A phenylalanine projects from a helix of the target, a bacterial putative C-factor, and several side chains of the starting nanobody gather around it. All structures and outcomes described here are computed predictions, not measurements.

Target sequence: MQSLEEENVFTQFLINALGPLKIVKAFLPSLNTNAKLVFLTSKMGSVGDNNSGAYYGYRASKAALNAIAVSLARDLSPKGISVGIFHPGMVATQMTGGQGIPTIESARGLIERIESLNLNNSGKFFHQNGEELPW

Starting nanobody: QVQLQESGGGLVQAGGSLRLSCAASGSLSGSAAMGWYRQAPGKQRELVAVISEALLLYADSVKGRFTISRDNAKNTVYLQMDSLRPEDTAVYYCNAIDFGGEPEEYWGQGTQVTVSS

Co-folded model of the target and the binder:
């Protein structure tokens, strides 16, 4: 159990944290001023909101993504690049057993967050519905 | 080996819309990114948009008018292009980079988008 759980945690960090950083590194030379960079994170990565525990790897990997995104927001601000850190909501999927909001509602909320994203709100943690979330 | 197939290009009037599709054959890891570049006649190839599991990226020139999305079940990425202008006329190339190991980059053959005034 321990070795299988540890391998899953490692994989979650590779996919959810290191992967996005590698993608940014690869595409950064192609970015023009005023581009928008958006990270699709999760409320489950909020340490301040964690009342239920569990999900060690997933929570940790999304918290790491949040930290990476905030650093990028600071480092890329001089280039005019704004960074969005958005939770898409709990989306009703097979993974959630149908619990949550419709995918169209999440998509519309994300579009609104991307449209309103600018240097003044860069690096802040938002729900797709516009609510600012705790770290 | 991954191959990328674009579709959906064509001729459209200014102010119109097109939806480009890029289907990937083969396996891309969860760390892969797919996206779109474009190259207008006599211009350098420029990045348009990128999507992955955890990241969206839009170039300044297209933000507010173009939307990238994906269908993981079909291994397909879409570019919805609204409010098209003659300056959007270009060959649009699908691109993928897989970061599951050493980075592997893939390109489609391109699809022509022509916006007439």
């Amino acid at each position: 159990m321990q070795s299988l759980e540890e391998e899953n945690v490692f994989t979650q960090f590779l996919i959810n944290a290191l992967g996005p950083l590698k993608i940014v590194k690869a595409f950064l030379p192609s970015l023009n001023t005023n581009a928008k960079l958006v990270f699709l994170t999760s409320k489950m990565g909020s340490v301040g909101d964690n009342n239920s525990g569990a999900y060690y790897g997933y929570r940790a990997s999304k918290a790491a993504l949040n930290a990476i995104a905030v650093s990028l927001a600071r480092d890329l601000s001089p280039k005019g690049i704004s960074v969005g850190i958005f939770h898409p909501g709990m989306v009703a999927t097979q993974m959630t057993g149908g619990q949550g909001i419709p995918t169209i509602e999440s998509a519309r909320g994300l579009i609104e967050r991307i449209e309103s994203l600018n240097l003044n709100n860069s690096g802040k943690f938002f729900h797709q519905n516009g609510e600012e979330l705790p770290w | 080996q991954v191959q990328l197939q674009e579709s959906g290009g064509g001729l459209v009037q200014a102010g119109g819309s097109l939806r480009l599709s890029c289907a990937a054959s083969g396996s891309l890891s969860g760390s892969a990114a797919m996206g779109w570049y474009r190259q207008a006649p006599g211009k350098q190839r420029e990045l348009v948009a990128v999507i992955s599991e955890a990241l969206l990226l839009y170039a300044d020139s297209v933000k507010g008018r173009f939307t990238i999305s994906r269908d993981n079940a079909k291994n397909t990425v879409y570019l919805q292009m609204d409010s098209l202008r003659p300056e959007d006329t270009a060959v649009y190339y699908c691109n993928a980079i897989d970061f599951g190991g050493e980075p592997e980059e893939y390109w489609g053959q391109g699809t022509q988008v022509t916006v007439s005034s």

Numbering is sequential along each chain rather than by an antibody scheme. The phenylalanine is target Phe27, and beside its helix the binder's CDR2 forms backbone hydrogen bonds with a target strand at Lys36, Val38 and Leu40. Each mutant is made from and compared with the template, the best design so far.

L55N replaces a CDR2 leucine that rests against target Ile23, Leu37 and Phe39. Once it is made, the predicted interaction is severely undermined. No reliable pose emerges, but a polar amide is probably a poor match for this hydrophobic patch between helix and strand. The leucine stays.

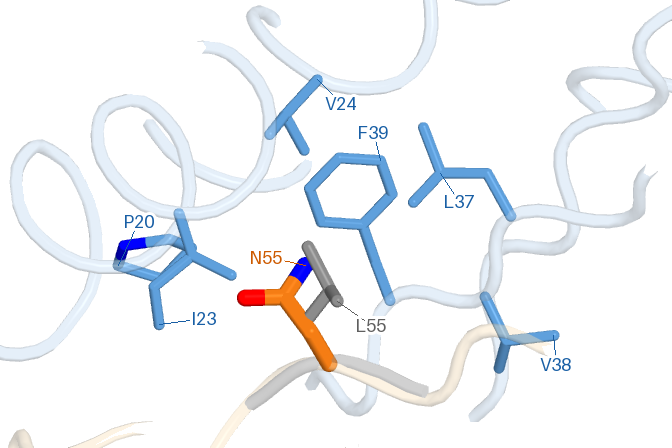
L55N beside target Ile23, Leu37 and Phe39, with the old side chain gray, the new one orange and target residues blue. The close-ups each come from a single predicted structure, whose polar contacts are dashed; the text counts only contacts that most of the models share.

F99M alters a CDR3 phenylalanine lying across target Lys22, Ile23 and Ala26. With it in place, modelled binding is weaker than for the template, which stands. Methionine contacts only Lys22, adding a backbone hydrogen bond there. Despite new CDR2 contacts elsewhere, a flexible chain seems an inadequate replacement for the broad ring.

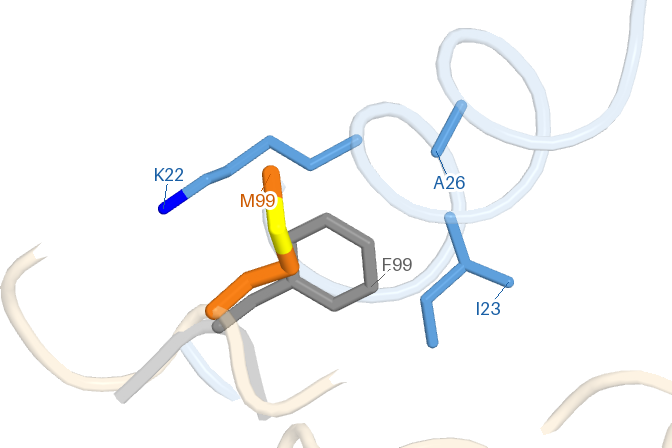
F99M with target Lys22, Ile23 and Ala26.

G30D changes a CDR1 glycine that grazes target Ile15. The calculation flags it as possibly neutral for affinity, and it is not adopted. Aspartate makes equally little contact, suggesting a peripheral position with room for a charge.

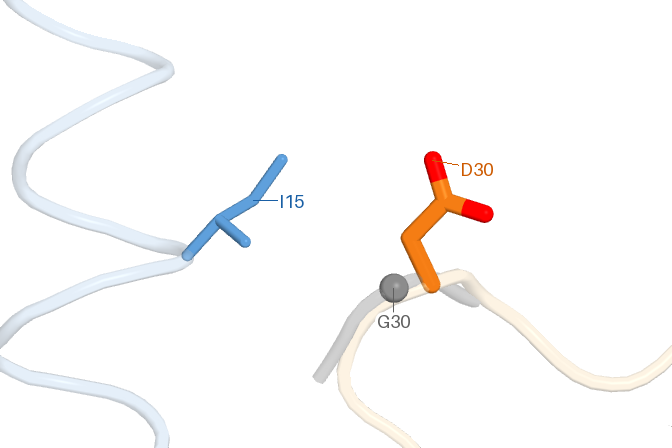
G30D with target Ile15.

L55Y returns to the binder leucine that meets target Ile23, Leu37 and Phe39. After this substitution, the binder is expected to hold on far more loosely than the template does. It cannot be placed with confidence and is dropped. Tyrosine may be too bulky here, or its hydroxyl costly to bury.

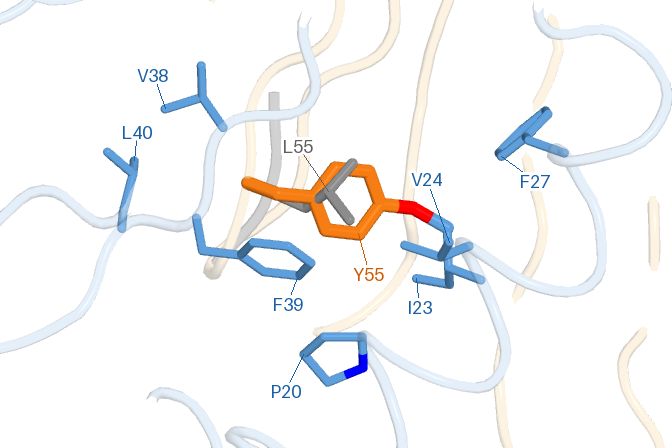
L55Y with target Ile23, Phe27 and Phe39.

G30F/F99E changes both the glycine near target Ile15 and the ring covering target Lys22, Ile23 and Ala26. With this pair, predicted binding weakens, and neither is kept. Binder Phe30 finds no stable partner, while Glu99 retains Lys22 and Ile23 but loses Ala26. Reduced helix coverage is a plausible cause, although the two effects cannot be separated.

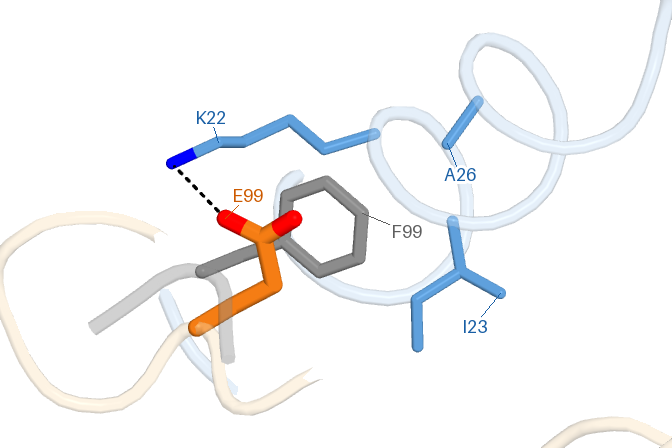
F99E with target Lys22, Ile23 and Ala26.

G30S puts a small polar residue in place of the glycine bordering target Ile15. Checked in silico, it looks like an even trade, so glycine remains. Serine also only brushes Ile15 and presumably adds little.

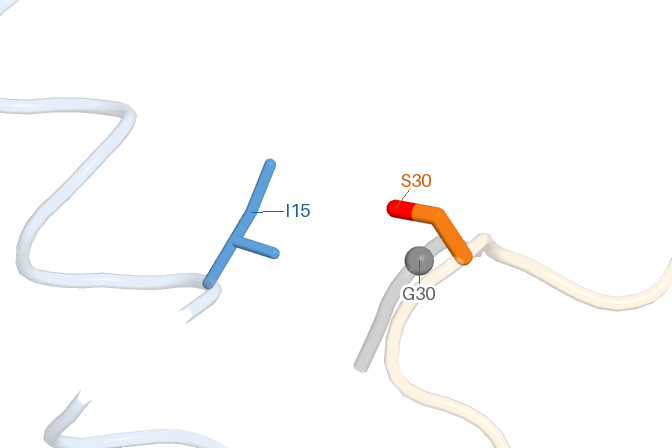
G30S with target Ile15.

S52F enlarges a CDR2 serine in marginal contact with target Ile23. Once it is made, the modelled interaction is greatly weakened, and the mutant is discarded. There is no dependable pose to inspect, but the ring may collide with the helix. Light contact need not mean spare room.

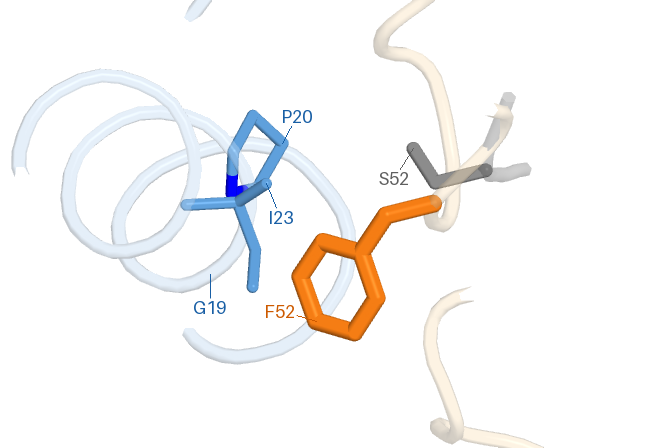
S52F with target Gly19, Pro20 and Ile23.

S31T adds a methyl group to a CDR1 serine that skims target Leu14, Ile15 and Ile23. With it in place, predicted binding is stronger, and this mutant becomes the template. Threonine packs against target Leu14 and Gly19, while binder Leu55 gains target Val24. The methyl probably turns a loose approach into useful packing while preserving the hydroxyl.

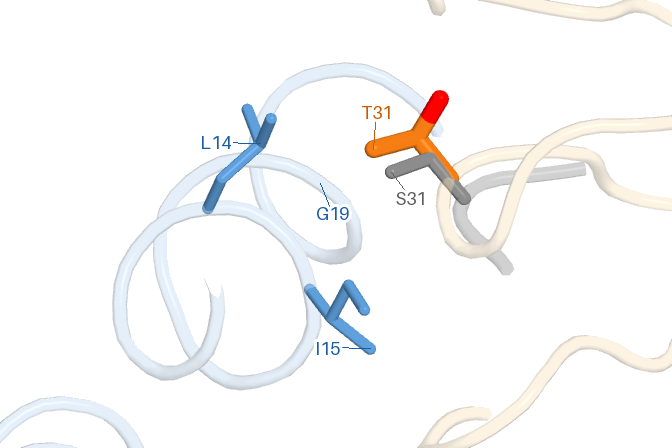
S31T with target Leu14, Ile15 and Gly19.

A33P/I97F changes a CDR1 alanine touching target Ile23 and a CDR3 isoleucine touching target Phe27. The pair is flagged for a possible large loss of computed affinity and is rejected. No credible pose is found. Proline could distort the backbone, or phenylalanine could crowd the target's ring, but neither can be singled out.

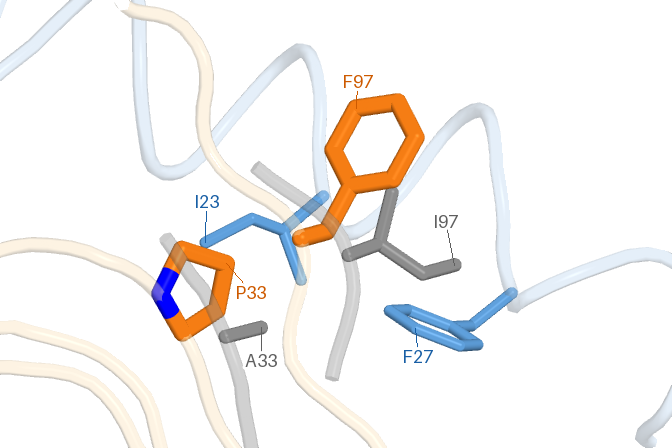
A33P/I97F with target Ile23 and Phe27.

G30I/F99E replaces the glycine next to target Ile15 and the phenylalanine over target Lys22, Ile23 and Ala26. Afterward, the binder is predicted to hold on more loosely, and the template is unchanged. Binder Ile30 packs against Ile15, but Glu99 again misses Ala26. Binder Thr31 also shifts from target Leu14 to Ile15, which binder Glu53 ceases to touch. Both mutants containing F99E fare worse, which implicates it without isolating it.

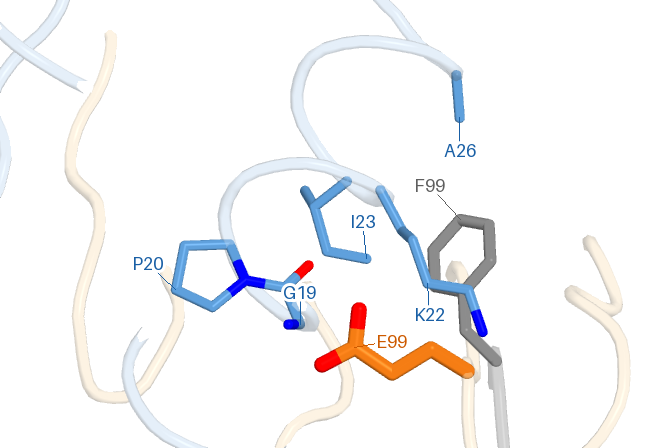
F99E with target Pro20, Lys22, Ile23 and Ala26.

A33W puts tryptophan where the binder's alanine meets target Ile23. With it, modelled binding weakens sharply, so alanine stays. The complex has no well-defined pose, and the likeliest explanation is that an indole cannot fit a space suited to a methyl group.

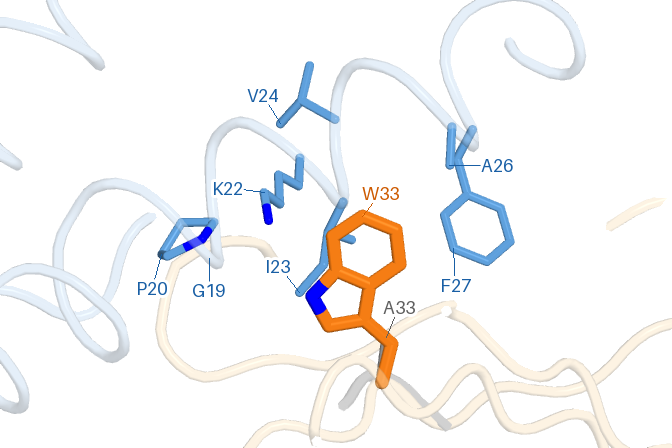
A33W laid onto the template's pose, with target Pro20, Ile23 and Phe27.

Y58R replaces a CDR2 tyrosine that leans on target Ile114 and pairs through its backbone with target Lys36. Checked computationally, it looks like a wash and is not carried forward. Arginine keeps the backbone bond and forms a salt bridge with target Glu115, but sits near the positive Lys36. The Ile114 contact disappears, as does binder Leu56's packing against target Val38 and Leu40. Gains and losses apparently cancel.

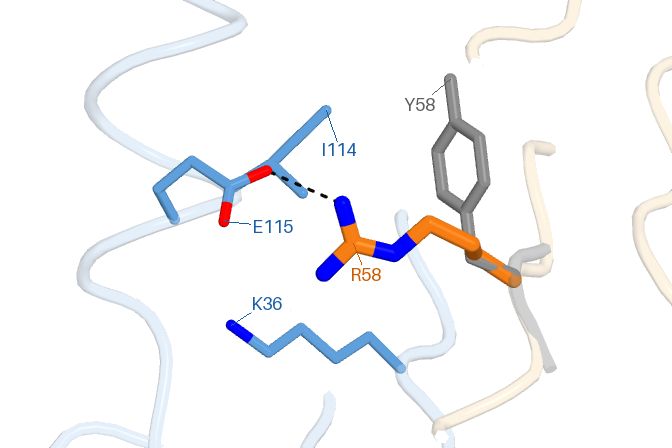
Y58R with target Lys36, Ile114 and Glu115.

L55I moves the branch point of the binder side chain now touching target Ile23, Val24, Leu37 and Phe39. Once it is made, the predicted interaction is preserved, and the template keeps leucine. Isoleucine contacts target Pro20, Ile23 and Phe39, and binder Ala54 also reaches Pro20. Alongside the asparagine and tyrosine results, this suggests a need for a medium-sized aliphatic residue.

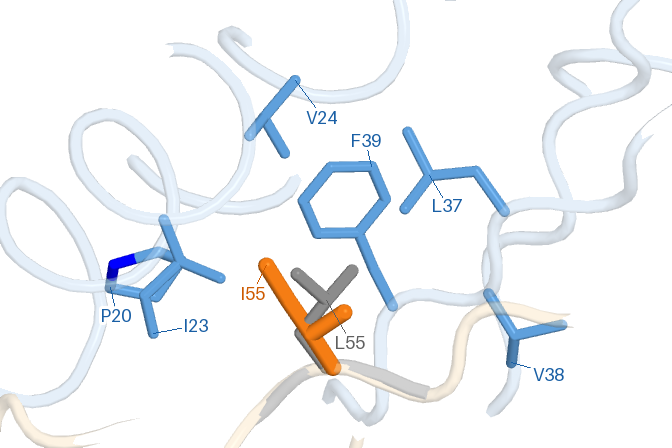
L55I with target Pro20, Ile23 and Phe39.

L56Y/N95I changes a CDR2 leucine lying over target Val38 and Leu40, and a CDR3 asparagine at the fringe of target Phe27. With both in place, computed binding is stronger, and both enter the template. Tyrosine keeps the backbone bond to Val38 and packs against Leu40, while isoleucine still scarcely reaches Phe27. Binder Tyr37 gains a hydrogen bond to target Ser30. Either a broader side chain over the strand or less polar surroundings for Phe27 might help, but the contacts do not settle the matter.

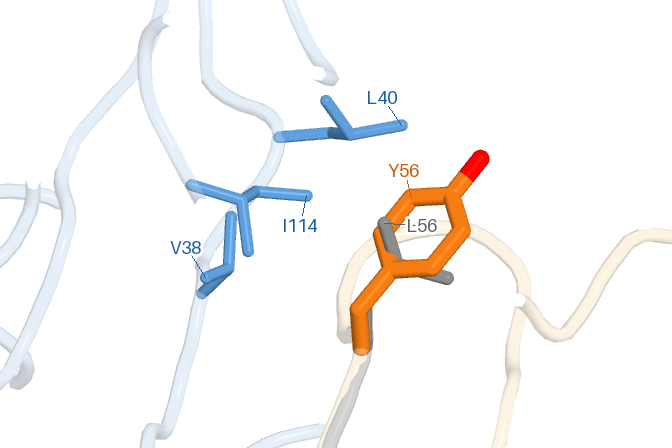
L56Y with target Val38, Leu40 and Ile114.

L57I reshapes a CDR2 leucine that contacts target Leu31 and Leu37. The prediction flags an affinity gain, and the template takes up the substitution. Isoleucine keeps Leu37 and exchanges Leu31 for target Phe27. Its β-branched shape may suit the extended backbone while filling out the hydrophobic cluster around that ring.

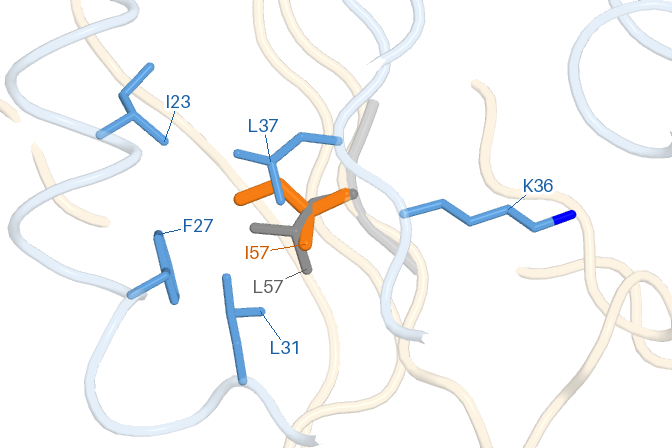
L57I with target Phe27, Leu31 and Leu37.

I97V shortens the CDR3 isoleucine against target Phe27. After it, the binder is expected to hold on about as tightly as the template, which is retained. Valine still reaches the ring, and binder Leu55 picks up target Val24, so the missing carbon seems dispensable.

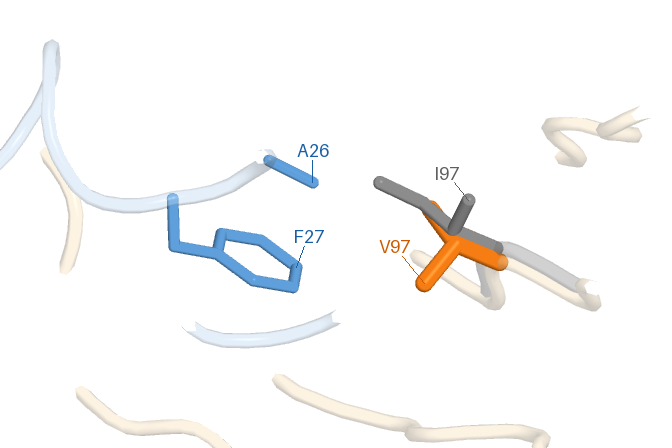
I97V with target Ala26 and Phe27.

A54N/F99S changes a CDR2 alanine whose backbone bonds to target Leu40, along with the phenylalanine spanning target Lys22, Ile23 and Ala26. With this pair, predicted binding weakens, and neither is adopted. Asparagine keeps the backbone pairing and adds hydrogen bonds to target Asn16, Lys62 and the Ile15 backbone. Serine contacts only Lys22, and binder Glu53 loses Ile15. The new bonds, which must compete with water, may fail to repay the loss of the ring, though the individual effects are unknown.

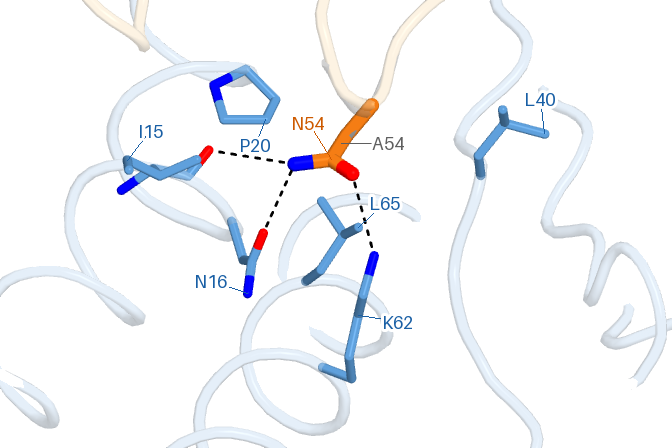
A54N with target Ile15, Asn16, Leu40 and Lys62.

The best design overall is S31T/L56Y/L57I/N95I. It has a confidently modelled interface and is predicted to bind far better than the starting nanobody.

Final sequence: QVQLQESGGGLVQAGGSLRLSCAASGSLSGTAAMGWYRQAPGKQRELVAVISEALYIYADSVKGRFTISRDNAKNTVYLQMDSLRPEDTAVYYCIAIDFGGEPEEYWGQGTQVTVSS

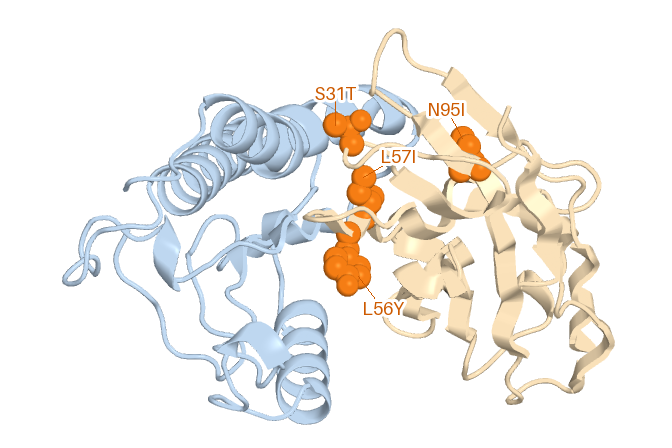
The final complex, with the target pale blue, the binder pale orange and side chains that differ from the start as orange spheres.

The predictions favor a binder that pairs its backbone at positions 54, 56 and 58 with the target strand and covers the neighboring helix with closely fitted nonpolar groups. Target Phe27 is enclosed by binder Tyr37, Leu47, Val50, Ile57, Ile95 and Ile97, with valine tolerated at 97. The binder does best with leucine or isoleucine at 55, isoleucine at 57, threonine at 31 and phenylalanine at 99, while Tyr56 and Ile95 are supported only as a pair. Position 30 accepts aspartate or serine, and 58 accepts arginine, without evident gain. The predictions disfavor large rings at binder positions 33 and 52, asparagine or tyrosine at 55, and designs that give up the ring at 99, even when they add hydrogen bonds elsewhere.